Q: The target is a DUF982 domain-containing protein from an unclassified Chelativorans, possibly just one domain of it: MNEEQSVQSCFETPVRVAARPGKVREIASPQQAFDFLRTCPVQEGPIYESALEACFTATYDDTAVEDAWRGLKAFAKAHGFLA

The starting binder is an antibody Fv: VH: EVQLQQSGPELVKPGASVKMSCKASGYFFFLSKMHWVKQKPGQGLEWIGYISRFLGKDKYNEKFKGKATLTSDKSSSTAYMELSSLTSEDSAVYYCARGSTMAYWGQGTLVTVSA VL: DIVMTQSPATLSVTPGDRVSLSCRASQSVDDYVHWYRQKSHESPRLLIKYADSLVSGIPSRFSGSGSGSDFTLSINSVEPEDVGVYYCQNRAQDPRTFGSGTKLEIK

Co-folded model of the target and the binder:
Amino acid sequence: MNEEQSVQSCFETPVRVAARPGKVREIASPQQAFDFLRTCPVQEGPIYESALEACFTATYDDTAVEDAWRGLKAFAKAHGFLA
Amino acid sequence: EVQLQQSGPELVKPGASVKMSCKASGYFFFLSKMHWVKQKPGQGLEWIGYISRFLGKDKYNEKFKGKATLTSDKSSSTAYMELSSLTSEDSAVYYCARGSTMAYWGQGTLVTVSA
Amino acid sequence: DIVMTQSPATLSVTPGDRVSLSCRASQSVDDYVHWYRQKSHESPRLLIKYADSLVSGIPSRFSGSGSGSDFTLSINSVEPEDVGVYYCQNRAQDPRTFGSGTKLEIK
């Protein structure tokens, strides 16, 4: 059986996003952020790249959690996804 | 803790090429971007570009397309930059910097192009 | 390319002074500006992320502010160890350009 995943730190303040009208999601962890970014309608540009990398890193490195949170918010703001 | 160790100084002739290295060590080497930055003596910082195995791509500042070639080797956790057709304008210190925030910097590689 | 304009080019101060370093982007970069300090013969060191987020381990006398196109790095009481060249960097668009730098020196 596969290795047990490490418990990752959650964001202190969840980020609310809406990539589609009327469908708000609450993103509370680096893993959730990574999953959102991988399925988001926009997947290009320096802001996306930084957010994706930081969110992935934060799934196994707690020192990246703040960068992940900030990167996700920045991405969502830049594309009008911030709810 | 991530550390970036760059290869030693290079003294090269005009028209030649040089390839320098940036080895990541410490906690772990990840699929994050490795950025490269140029600094001519007494001058500011110039962003060259990055290579990312995570994104499966590289990006170059247009100014350095054709001059710099970025590669990496995952098994040795080493990124490389090759500079071609060297001129005196290429004499500089070249830094590697890692991560989405460019928080980790190597010590720099001095390249001196001398006739 | 986004041009990052820093002023002043050189700032000579006395220890204990409060100083402010300016960085202006040629177009909006929201808060995607990082600040670095480079001491003589050393590599740059990241001080501030996203215009105002102080990096862990950097003294609290450093702070950043601004959004859009105007950014400021402040040191509320300069110490001799703060000498060096300070660079802002655009992180919003490629190429990820740096400003020309502000040299901070002690009188």
């Amino acid at each position: 059986m596969n290795e047990e995943q490490s418990v990752q730190s959650c964001f202190e303040t969840p980020v609310r996003v809406a990539a589609r009208p009327g469908k708000v999601r609450e993103i509370a962890s680096p893993q959730q952020a990574f999953d959102f970014l991988r399925t988001c309608p926009v997947q290009e540009g320096p802001i996306y790249e930084s957010a994706l990398e930081a969110c992935f890193t934060a799934t196994y490195d707690d020192t990246a959690v703040e960068d992940a949170w900030r990167g996700l918010k920045a991405f969502a703001k830049a594309h009008g996804f911030l709810a | 803790e991530v550390q970036l160790q760059q290869s030693g100084p290079e003294l090269v002739k005009p028209g030649a090429s040089v390839k320098m290295s940036c080895k990541a060590s410490g906690y772990f080497f990840f699929l994050s971007k490795m950025h490269w930055v140029k600094q001519k003596p007494g001058q500011g910082l110039e962003w060259i570009g990055y290579i990312s195995r995570f994104l499966g791509k590289d990006k170059y500042n247009e100014k350095f397309k054709g001059k710099a070639t970025l590669t990496s080797d995952k098994s040795s956790s080493t990124a490389y930059m090759e500079l071609s057709s060297l001129t005196s304008e290429d004499s500089a210190v070249y830094y590697c910097a890692r991560g989405s925030t460019m928080a980790y910097w190597g010590q720099g590689t001095l390249v001196t192009v001398s006739a | 390319d986004i041009v990052m304009t820093q002023s002043p080019a050189t700032l000579s101060v006395t220890p204990g002074d409060r100083v402010s370093l300016s960085c202006r982007a040629s177009q909006s970069v929201d808060d995607y500006v990082h600040w670095y300090r480079q001491k003589s013969h050393e590599s740059p060191r990241l001080l501030i992320k996203y215009a105002d987020s102080l990096v862990s381990g950097i003294p609290s006398r450093f702070s950043g502010s601004g959004s859009g196109s105007d950014f400021t790095l402040s040191i509320n009481s300069v110490e001799p160890e703060d000498v060096g060249v300070y660079y802002c960097q655009n992180r919003a668009q490629d190429p990820r350009t740096f400003g020309s730098g502000t040299k901070l020196e002690i009188k």

Where do they meet?

A: On a mostly helical surface. The heavy chain faces the target's acidic Glu49 and Glu53 and the hydrophobic Phe34, Leu52, Phe56 and Tyr60. The light chain covers Pro46, Ile47, Asp67, Arg70 and Ala74. Every structure and binding effect here is computed, not measured. Binder residues carry H: or L: for heavy or light chain, and target residues have no prefix. Numbering is sequential along each chain, not an antibody scheme.

Q: The first step is H:L31A in CDR-H1, where the leucine has no steady contact. What happens?

A: Predicted binding is stronger, and the edit is kept. The alanine rests against Phe56, and H:Ser100 gains a backbone hydrogen bond to Glu53. A smaller side chain may let the loop settle closer.

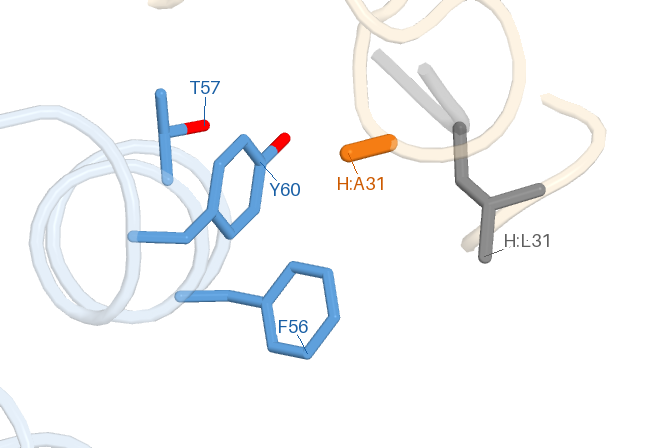
H:L31A near Phe56, Thr57 and Tyr60, with the old side chain gray, the new one orange and target residues blue. Only one of the repeated predictions is pictured each time, with dashes for its possible hydrogen bonds; the text follows the consensus of the predictions, so the two can differ.

Q: In CDR-H3, H:Gly99 only grazes Glu53. What does H:G99A do?

A: The prediction hardly moves, so glycine stays. Alanine grazes Glu53 too, while H:Ser100 loses contact with Ala54. The added methyl seems to find nothing useful.

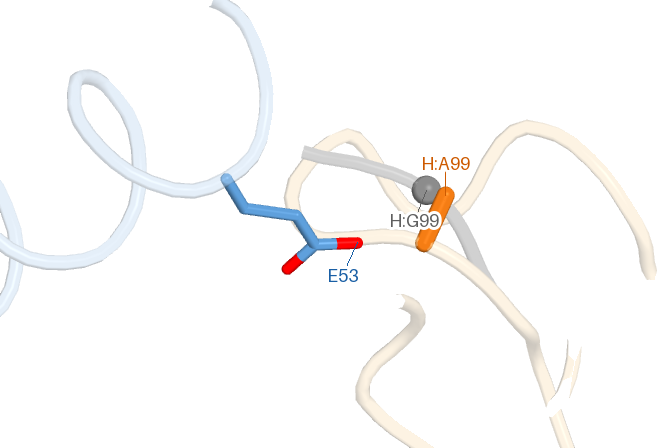
H:G99A beside Glu53.

Q: Next come H:T101E, L:Y32W, L:K49H and L:R91Y together. H:Thr101 brushes Asp67, with which L:Lys49 forms a salt bridge. L:Tyr32 lies against Ile47 and Ala74, hydrogen-bonding to the latter's backbone, and L:Arg91 skims Pro46, Ile47 and Ser50. How does the set fare?

A: Predicted binding is about the same, and none is kept. The tryptophan extends to Lys77 and Ala78, and the new tyrosine meets Ile47 and Ser50. However, the glutamate has no steady partner, and salt bridges to Asp67, Glu53 and Arg70 are lost. Gains and losses may cancel.

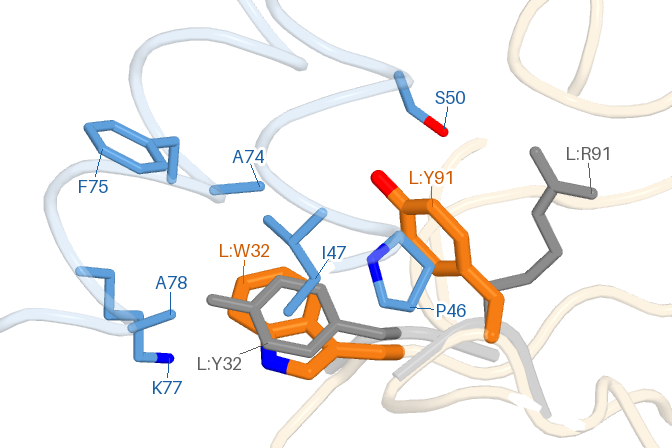
L:Y32W and L:R91Y near Ile47, Ser50, Ala74, Lys77 and Ala78.

Q: L:Asp31 in CDR-L1 forms a salt bridge with Arg70. What about L:D31Q?

A: The calculation is indifferent, so aspartate remains. Glutamine scarcely reaches Arg70, and L:Tyr50 loses its backbone hydrogen bond there. A new salt bridge from L:Asp30 to Lys77 may compensate.

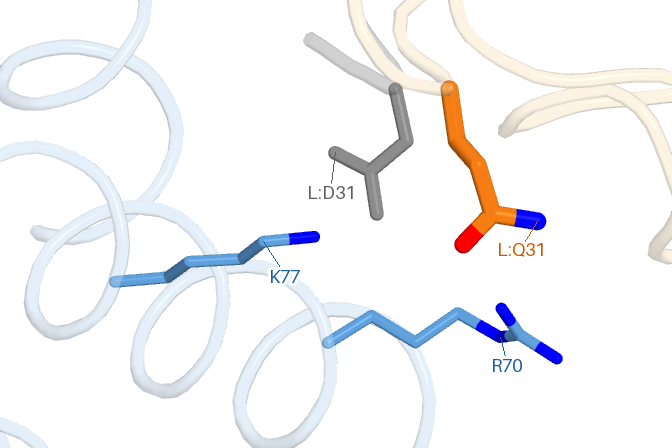
L:D31Q with Arg70 and Lys77.

Q: And replacing that same Arg70 partner with proline, L:D31P?

A: Again predicted binding is level, and the edit is left behind. Proline leans on Ala74, and L:Tyr32 gains a hydrogen bond to the Phe75 backbone. This salt bridge appears replaceable.

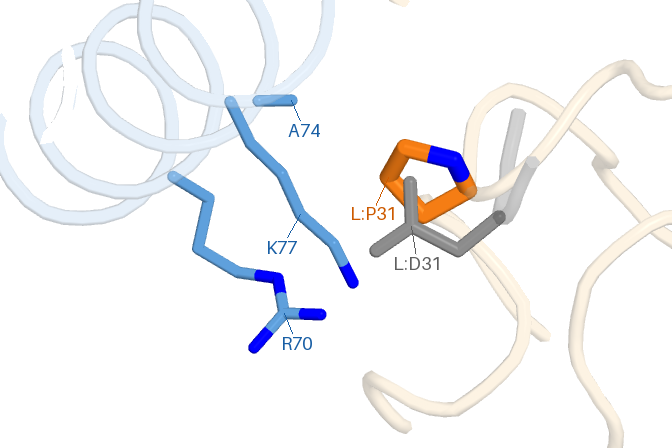
L:D31P near Arg70, Ala74 and Lys77.

Q: What about H:A31G, H:S32V, L:D30R and L:D31G? Beforehand, H:Ala31 touches Phe56, H:Ser32 hydrogen-bonds to Glu53, L:Asp30 has no steady contact and L:Asp31 pairs with Arg70.

A: This is a far poorer predicted binder and is dropped. It cannot be placed reliably on the target, so its contacts are unknown. Two new glycines might loosen the loops, but no single edit can be blamed.

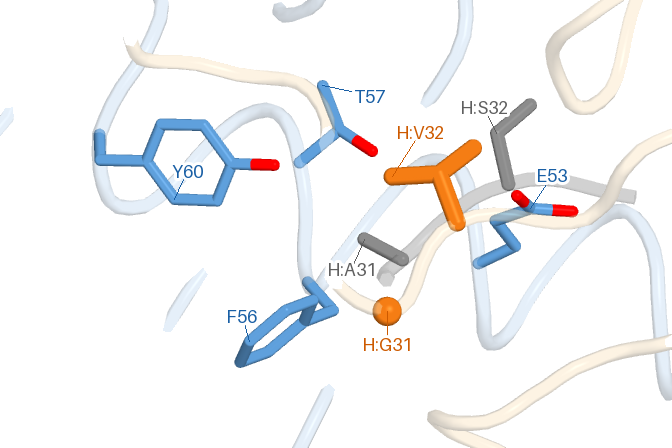
H:A31G and H:S32V with Glu53, Phe56, Thr57 and Tyr60.

Q: L:Y32H changes the tyrosine that covers Ile47 and Ala74 and bonds to the Ala74 backbone. What is the result?

A: It is expected to help, and it joins the best design so far. Histidine keeps both packing contacts without the hydrogen bond. L:Asp94 now meets Pro46, while H:Ser100 leaves Ser50. The smaller ring may fit more easily, though the contacts offer no clear explanation.

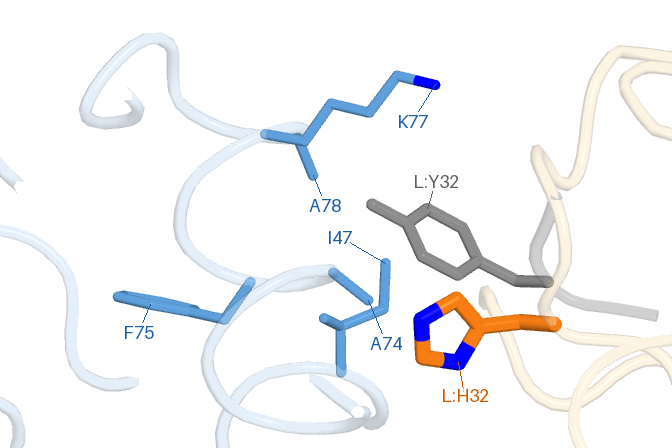
L:Y32H beside Ile47 and Ala74.

Q: In CDR-L3, L:Ala92 lightly touches Pro46 and Ile47. How does L:A92Y do?

A: It underperforms in silico, so alanine stays. The tyrosine presses on Ile47, and H:Lys33 gains a backbone hydrogen bond to Glu53. Those gains don't explain the result; perhaps the ring crowds the loop.

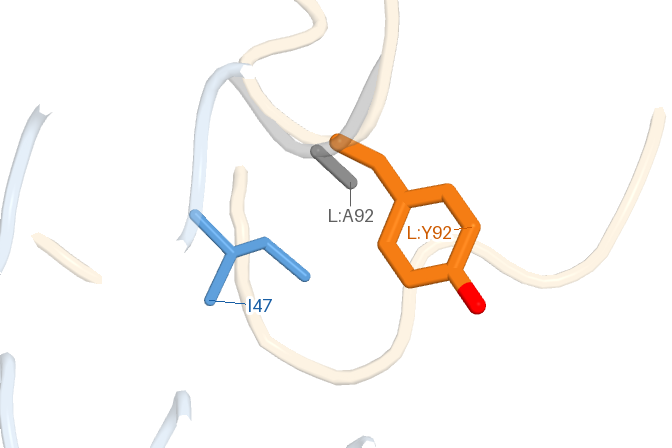
L:A92Y next to Ile47.

Q: Nearby, L:Asp94 sits against Pro46 and close to Glu49. What follows from L:D94Y?

A: Predicted binding is much stronger, and the edit is carried forward. Tyrosine lies against Pro46 and Glu49 and hydrogen-bonds to the latter. L:Arg96 gives up Pro46 and its Glu49 salt bridge for a hydrogen bond to Ser50. The likely benefit is that two repelling carboxylates give way to a neutral ring that both packs and bonds.

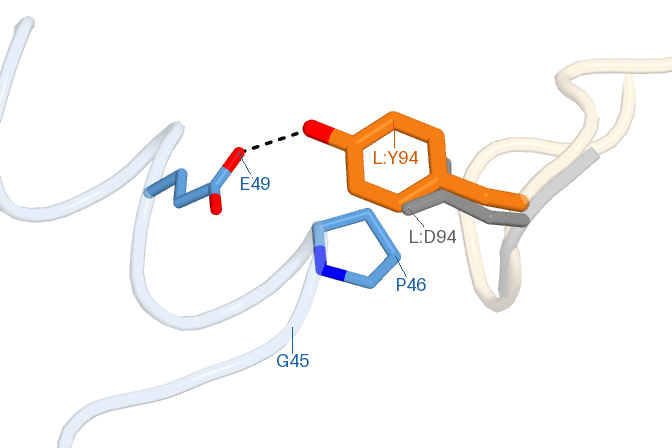
L:D94Y with Gly45, Pro46 and Glu49.

Q: L:Ala92 still just brushes Pro46 and Ile47. What about L:A92L?

A: The calculation disfavors it, and it is discarded. Leucine reaches Ile47, as tyrosine did. With both an aromatic and an aliphatic replacement faring worse, this position seems to prefer a small residue.

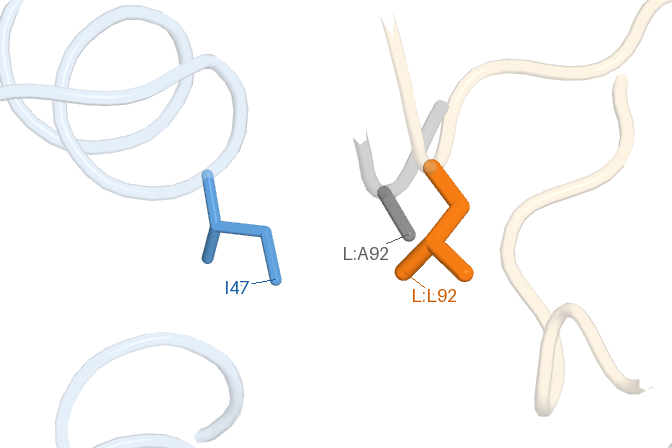
L:A92L next to Ile47.

Q: The next step combines H:S32Y, H:K33A, H:T101I and H:A103T. The serine now grazes Glu53, and the lysine touches Glu49 and forms a salt bridge with Glu53. The threonine skims Asp67, and the alanine has no steady contact. What comes of it?

A: It is a better predicted binder, so all four enter the best design so far. H:Tyr32 rests on Thr57, and H:Ala33 makes a backbone hydrogen bond to Glu53. H:Ile101 makes only glancing contact and H:Thr103 nothing steady. Packing against Glu53 passes from H:Ser100 to H:Phe54, and L:Arg96 loses its bond to Ser50. New packing may outweigh the lost salt bridge, but the credit cannot be divided.

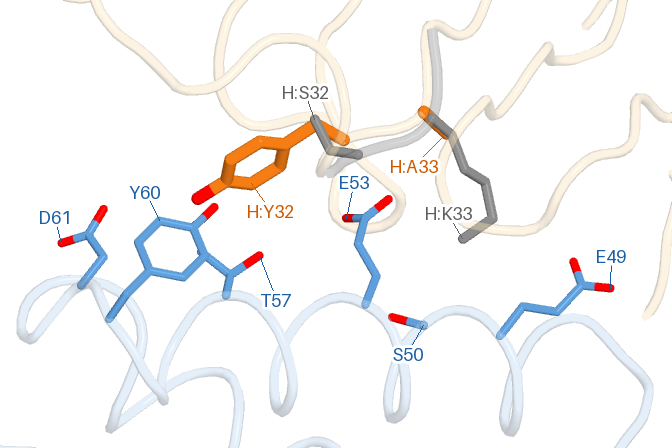
H:K33A and H:S32Y near Glu49, Glu53 and Thr57.

Q: Now consider H:G99L, H:S100R, L:H32Y and L:Y94W. H:Gly99 grazes Glu53, while H:Ser100 touches Ser50 and hydrogen-bonds to Glu53 through backbone and side chain. L:His32 covers Ile47 and Ala74, and L:Tyr94 holds Pro46 and Glu49. What is predicted?

A: Far weaker binding in the model, so the set is rejected. The arginine forms salt bridges with Glu53 and Asp67, and L:Tyr32 reaches Ala78, but the leucine finds no steady partner. The tryptophan loses Glu49, and Arg70 loses its bonds to L:Asp31, L:Tyr50 and L:Asp52. The added bulk may shift the binder out of register.

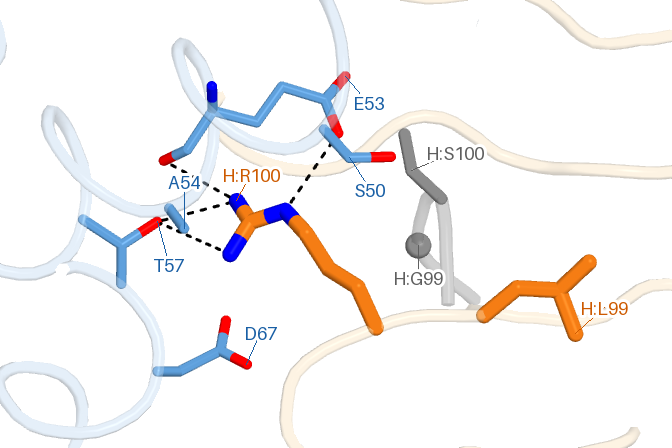
H:S100R and H:G99L near Glu53, Thr57 and Asp67, with the old binder laid onto the new pose.

Q: What of H:F28R, H:Y32F, H:R53L and L:D31I? H:Phe28 lies on Tyr60 and H:Tyr32 on Thr57, H:Arg53 lacks a steady contact, and L:Asp31 pairs with Arg70.

A: The variant performs about equally in silico and is not adopted. H:Arg28 keeps Tyr60, H:Phe32 touches Glu53 and Thr57, and H:Leu53 remains unengaged. L:Ile31 loses the salt bridge and only brushes Ala74. Small gains elsewhere, including a hydrogen bond from L:Arg91 to Ser50, may offset the losses.

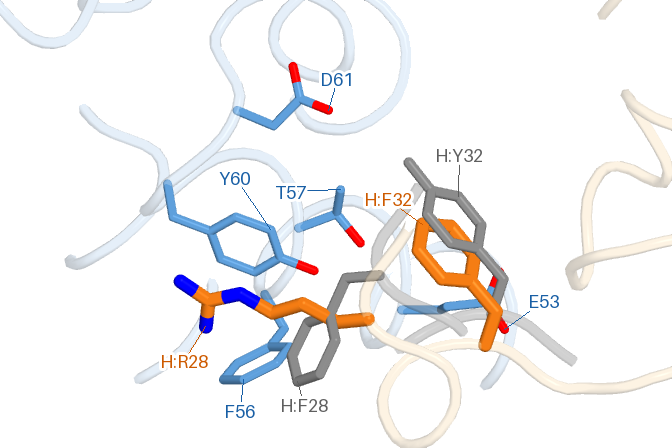
H:Y32F and H:F28R with Glu53, Thr57 and Tyr60.

Q: H:Tyr50 in CDR-H2 hydrogen-bonds to Glu49. How does H:Y50D fare?

A: It is expected to hurt, and tyrosine is retained. Aspartate loses the bond and puts a negative charge near Glu49, probably creating the kind of repulsion that L:D94Y relieved.

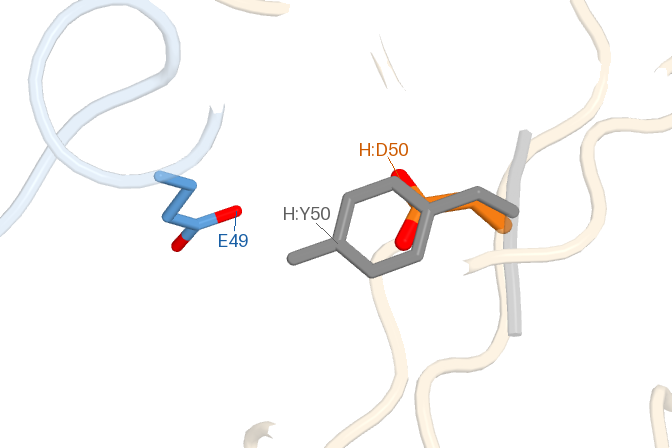
H:Y50D beside Glu49.

Q: What does H:F28R do alone, at the contact with Tyr60?

A: Predicted binding is essentially unchanged, so phenylalanine stays. Arginine also lies against Tyr60, suggesting that its long chain and flat tip can stand in for a ring.

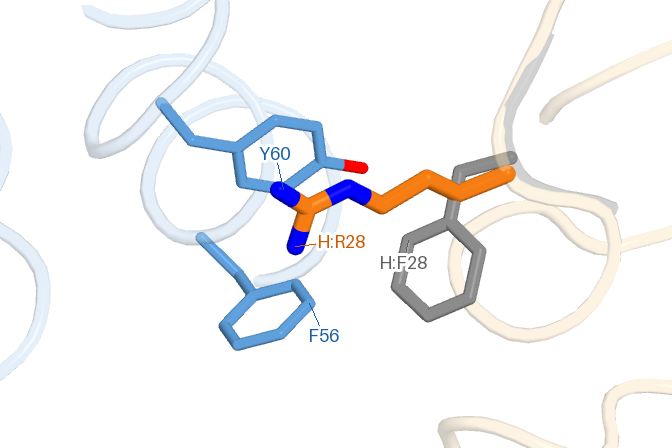
H:F28R near Phe56 and Tyr60.

Q: L:Gln93 makes glancing contact with Pro46. And L:Q93S?

A: The calculation has no real preference, and glutamine remains. Serine touches Pro46 just as lightly, so this side chain probably contributes little.

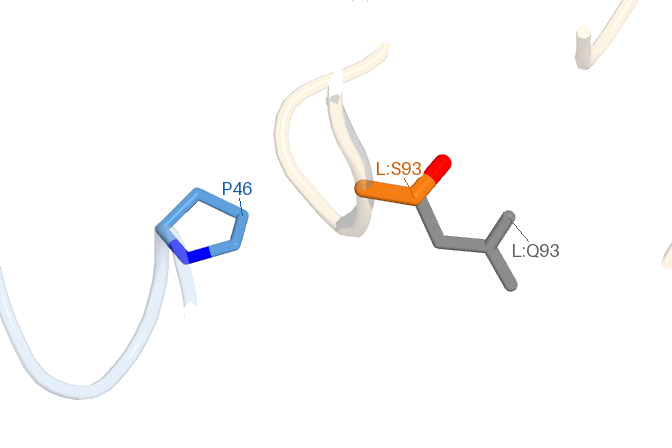
L:Q93S beside Pro46.

Q: Take H:A33P, H:F54R, H:S100G and L:D31R together. H:Ala33 and H:Ser100 hydrogen-bond to Glu53, H:Phe54 nestles among Phe34, Leu52, Glu53 and Phe56, and L:Asp31 pairs with Arg70. What happens?

A: The set is strongly disfavored by the calculation and is dropped. No dependable complex emerges. Proline cannot donate a backbone hydrogen bond, glycine lacks serine's hydroxyl, and arginine is ill suited to a hydrophobic patch, so several causes are plausible.

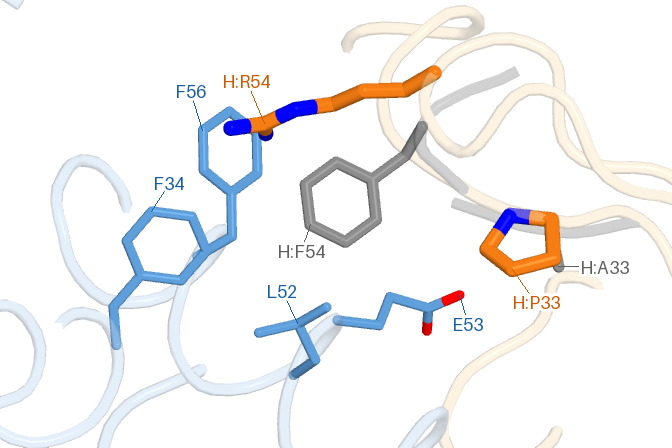
H:F54R and H:A33P near Phe34, Leu52, Glu53 and Phe56, with the variant laid onto the earlier design's pose.

Q: And H:F28W, L:D31L, L:Y50T and L:Y94P? H:Phe28 touches Tyr60, L:Asp31 and L:Tyr50 both engage Arg70, and L:Tyr94 holds Pro46 and Glu49.

A: This variant underperforms badly in silico and is not kept. Its placement is too uncertain to read contacts from. Removing the tyrosines at Arg70 and Glu49 could be responsible, though neither edit is tested alone.

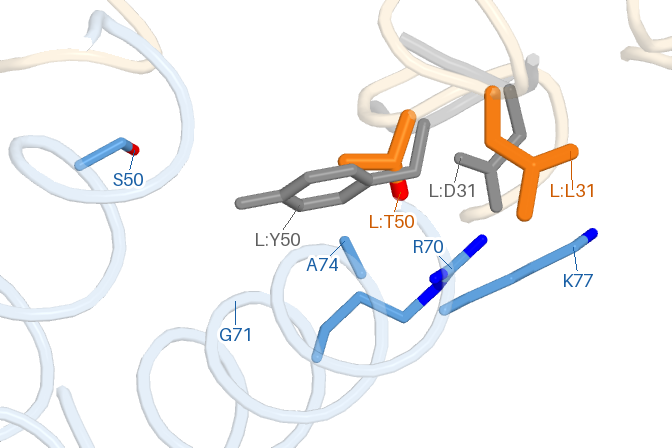
L:Y50T and L:D31L near Arg70, Gly71 and Ala74, with the variant laid onto the earlier design's pose.

Q: Which design is best overall?

A: The one carrying H:L31A, H:S32Y, H:K33A, H:T101I, H:A103T, L:Y32H and L:D94Y. It is a far better predicted binder than the start, with a confidently modelled interface. Its sequence is: VH: EVQLQQSGPELVKPGASVKMSCKASGYFFFAYAMHWVKQKPGQGLEWIGYISRFLGKDKYNEKFKGKATLTSDKSSSTAYMELSSLTSEDSAVYYCARGSIMTYWGQGTLVTVSA VL: DIVMTQSPATLSVTPGDRVSLSCRASQSVDDHVHWYRQKSHESPRLLIKYADSLVSGIPSRFSGSGSGSDFTLSINSVEPEDVGVYYCQNRAQYPRTFGSGTKLEIK

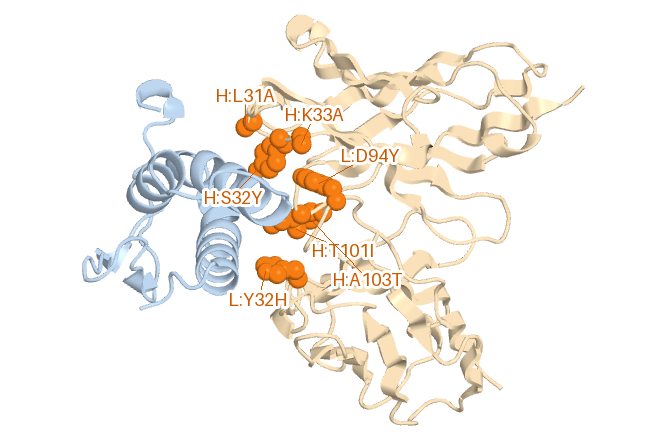
The whole final complex, with the target pale blue, the binder pale orange and side chains that differ from the start as orange spheres.

Q: So what does this target want from a binder?

A: The predictions favor hydrogen-bond donors around its two glutamates. Glu49 takes tyrosines at H:50 and L:94, alongside a salt bridge from H:Lys57, while Glu53 takes H:Ser100 and the backbone of H:Ala33. The hydrophobic patch around Phe56 is met by the ring of H:Phe54 and a small alanine at H:31, with an aromatic at H:32 on Thr57. Histidine is favored over tyrosine at L:32, against Ile47 and Ala74. L:Tyr50, L:Asp52 and L:Ser53 surround Arg70, and L:Lys49 pairs with Asp67, though none of these is varied alone. H:28, L:31 and L:93 tolerate the single edits tried.

The predictions argue against acidic side chains near Glu49, bulk at L:92, and combinations that disturb several of the main contacts at once.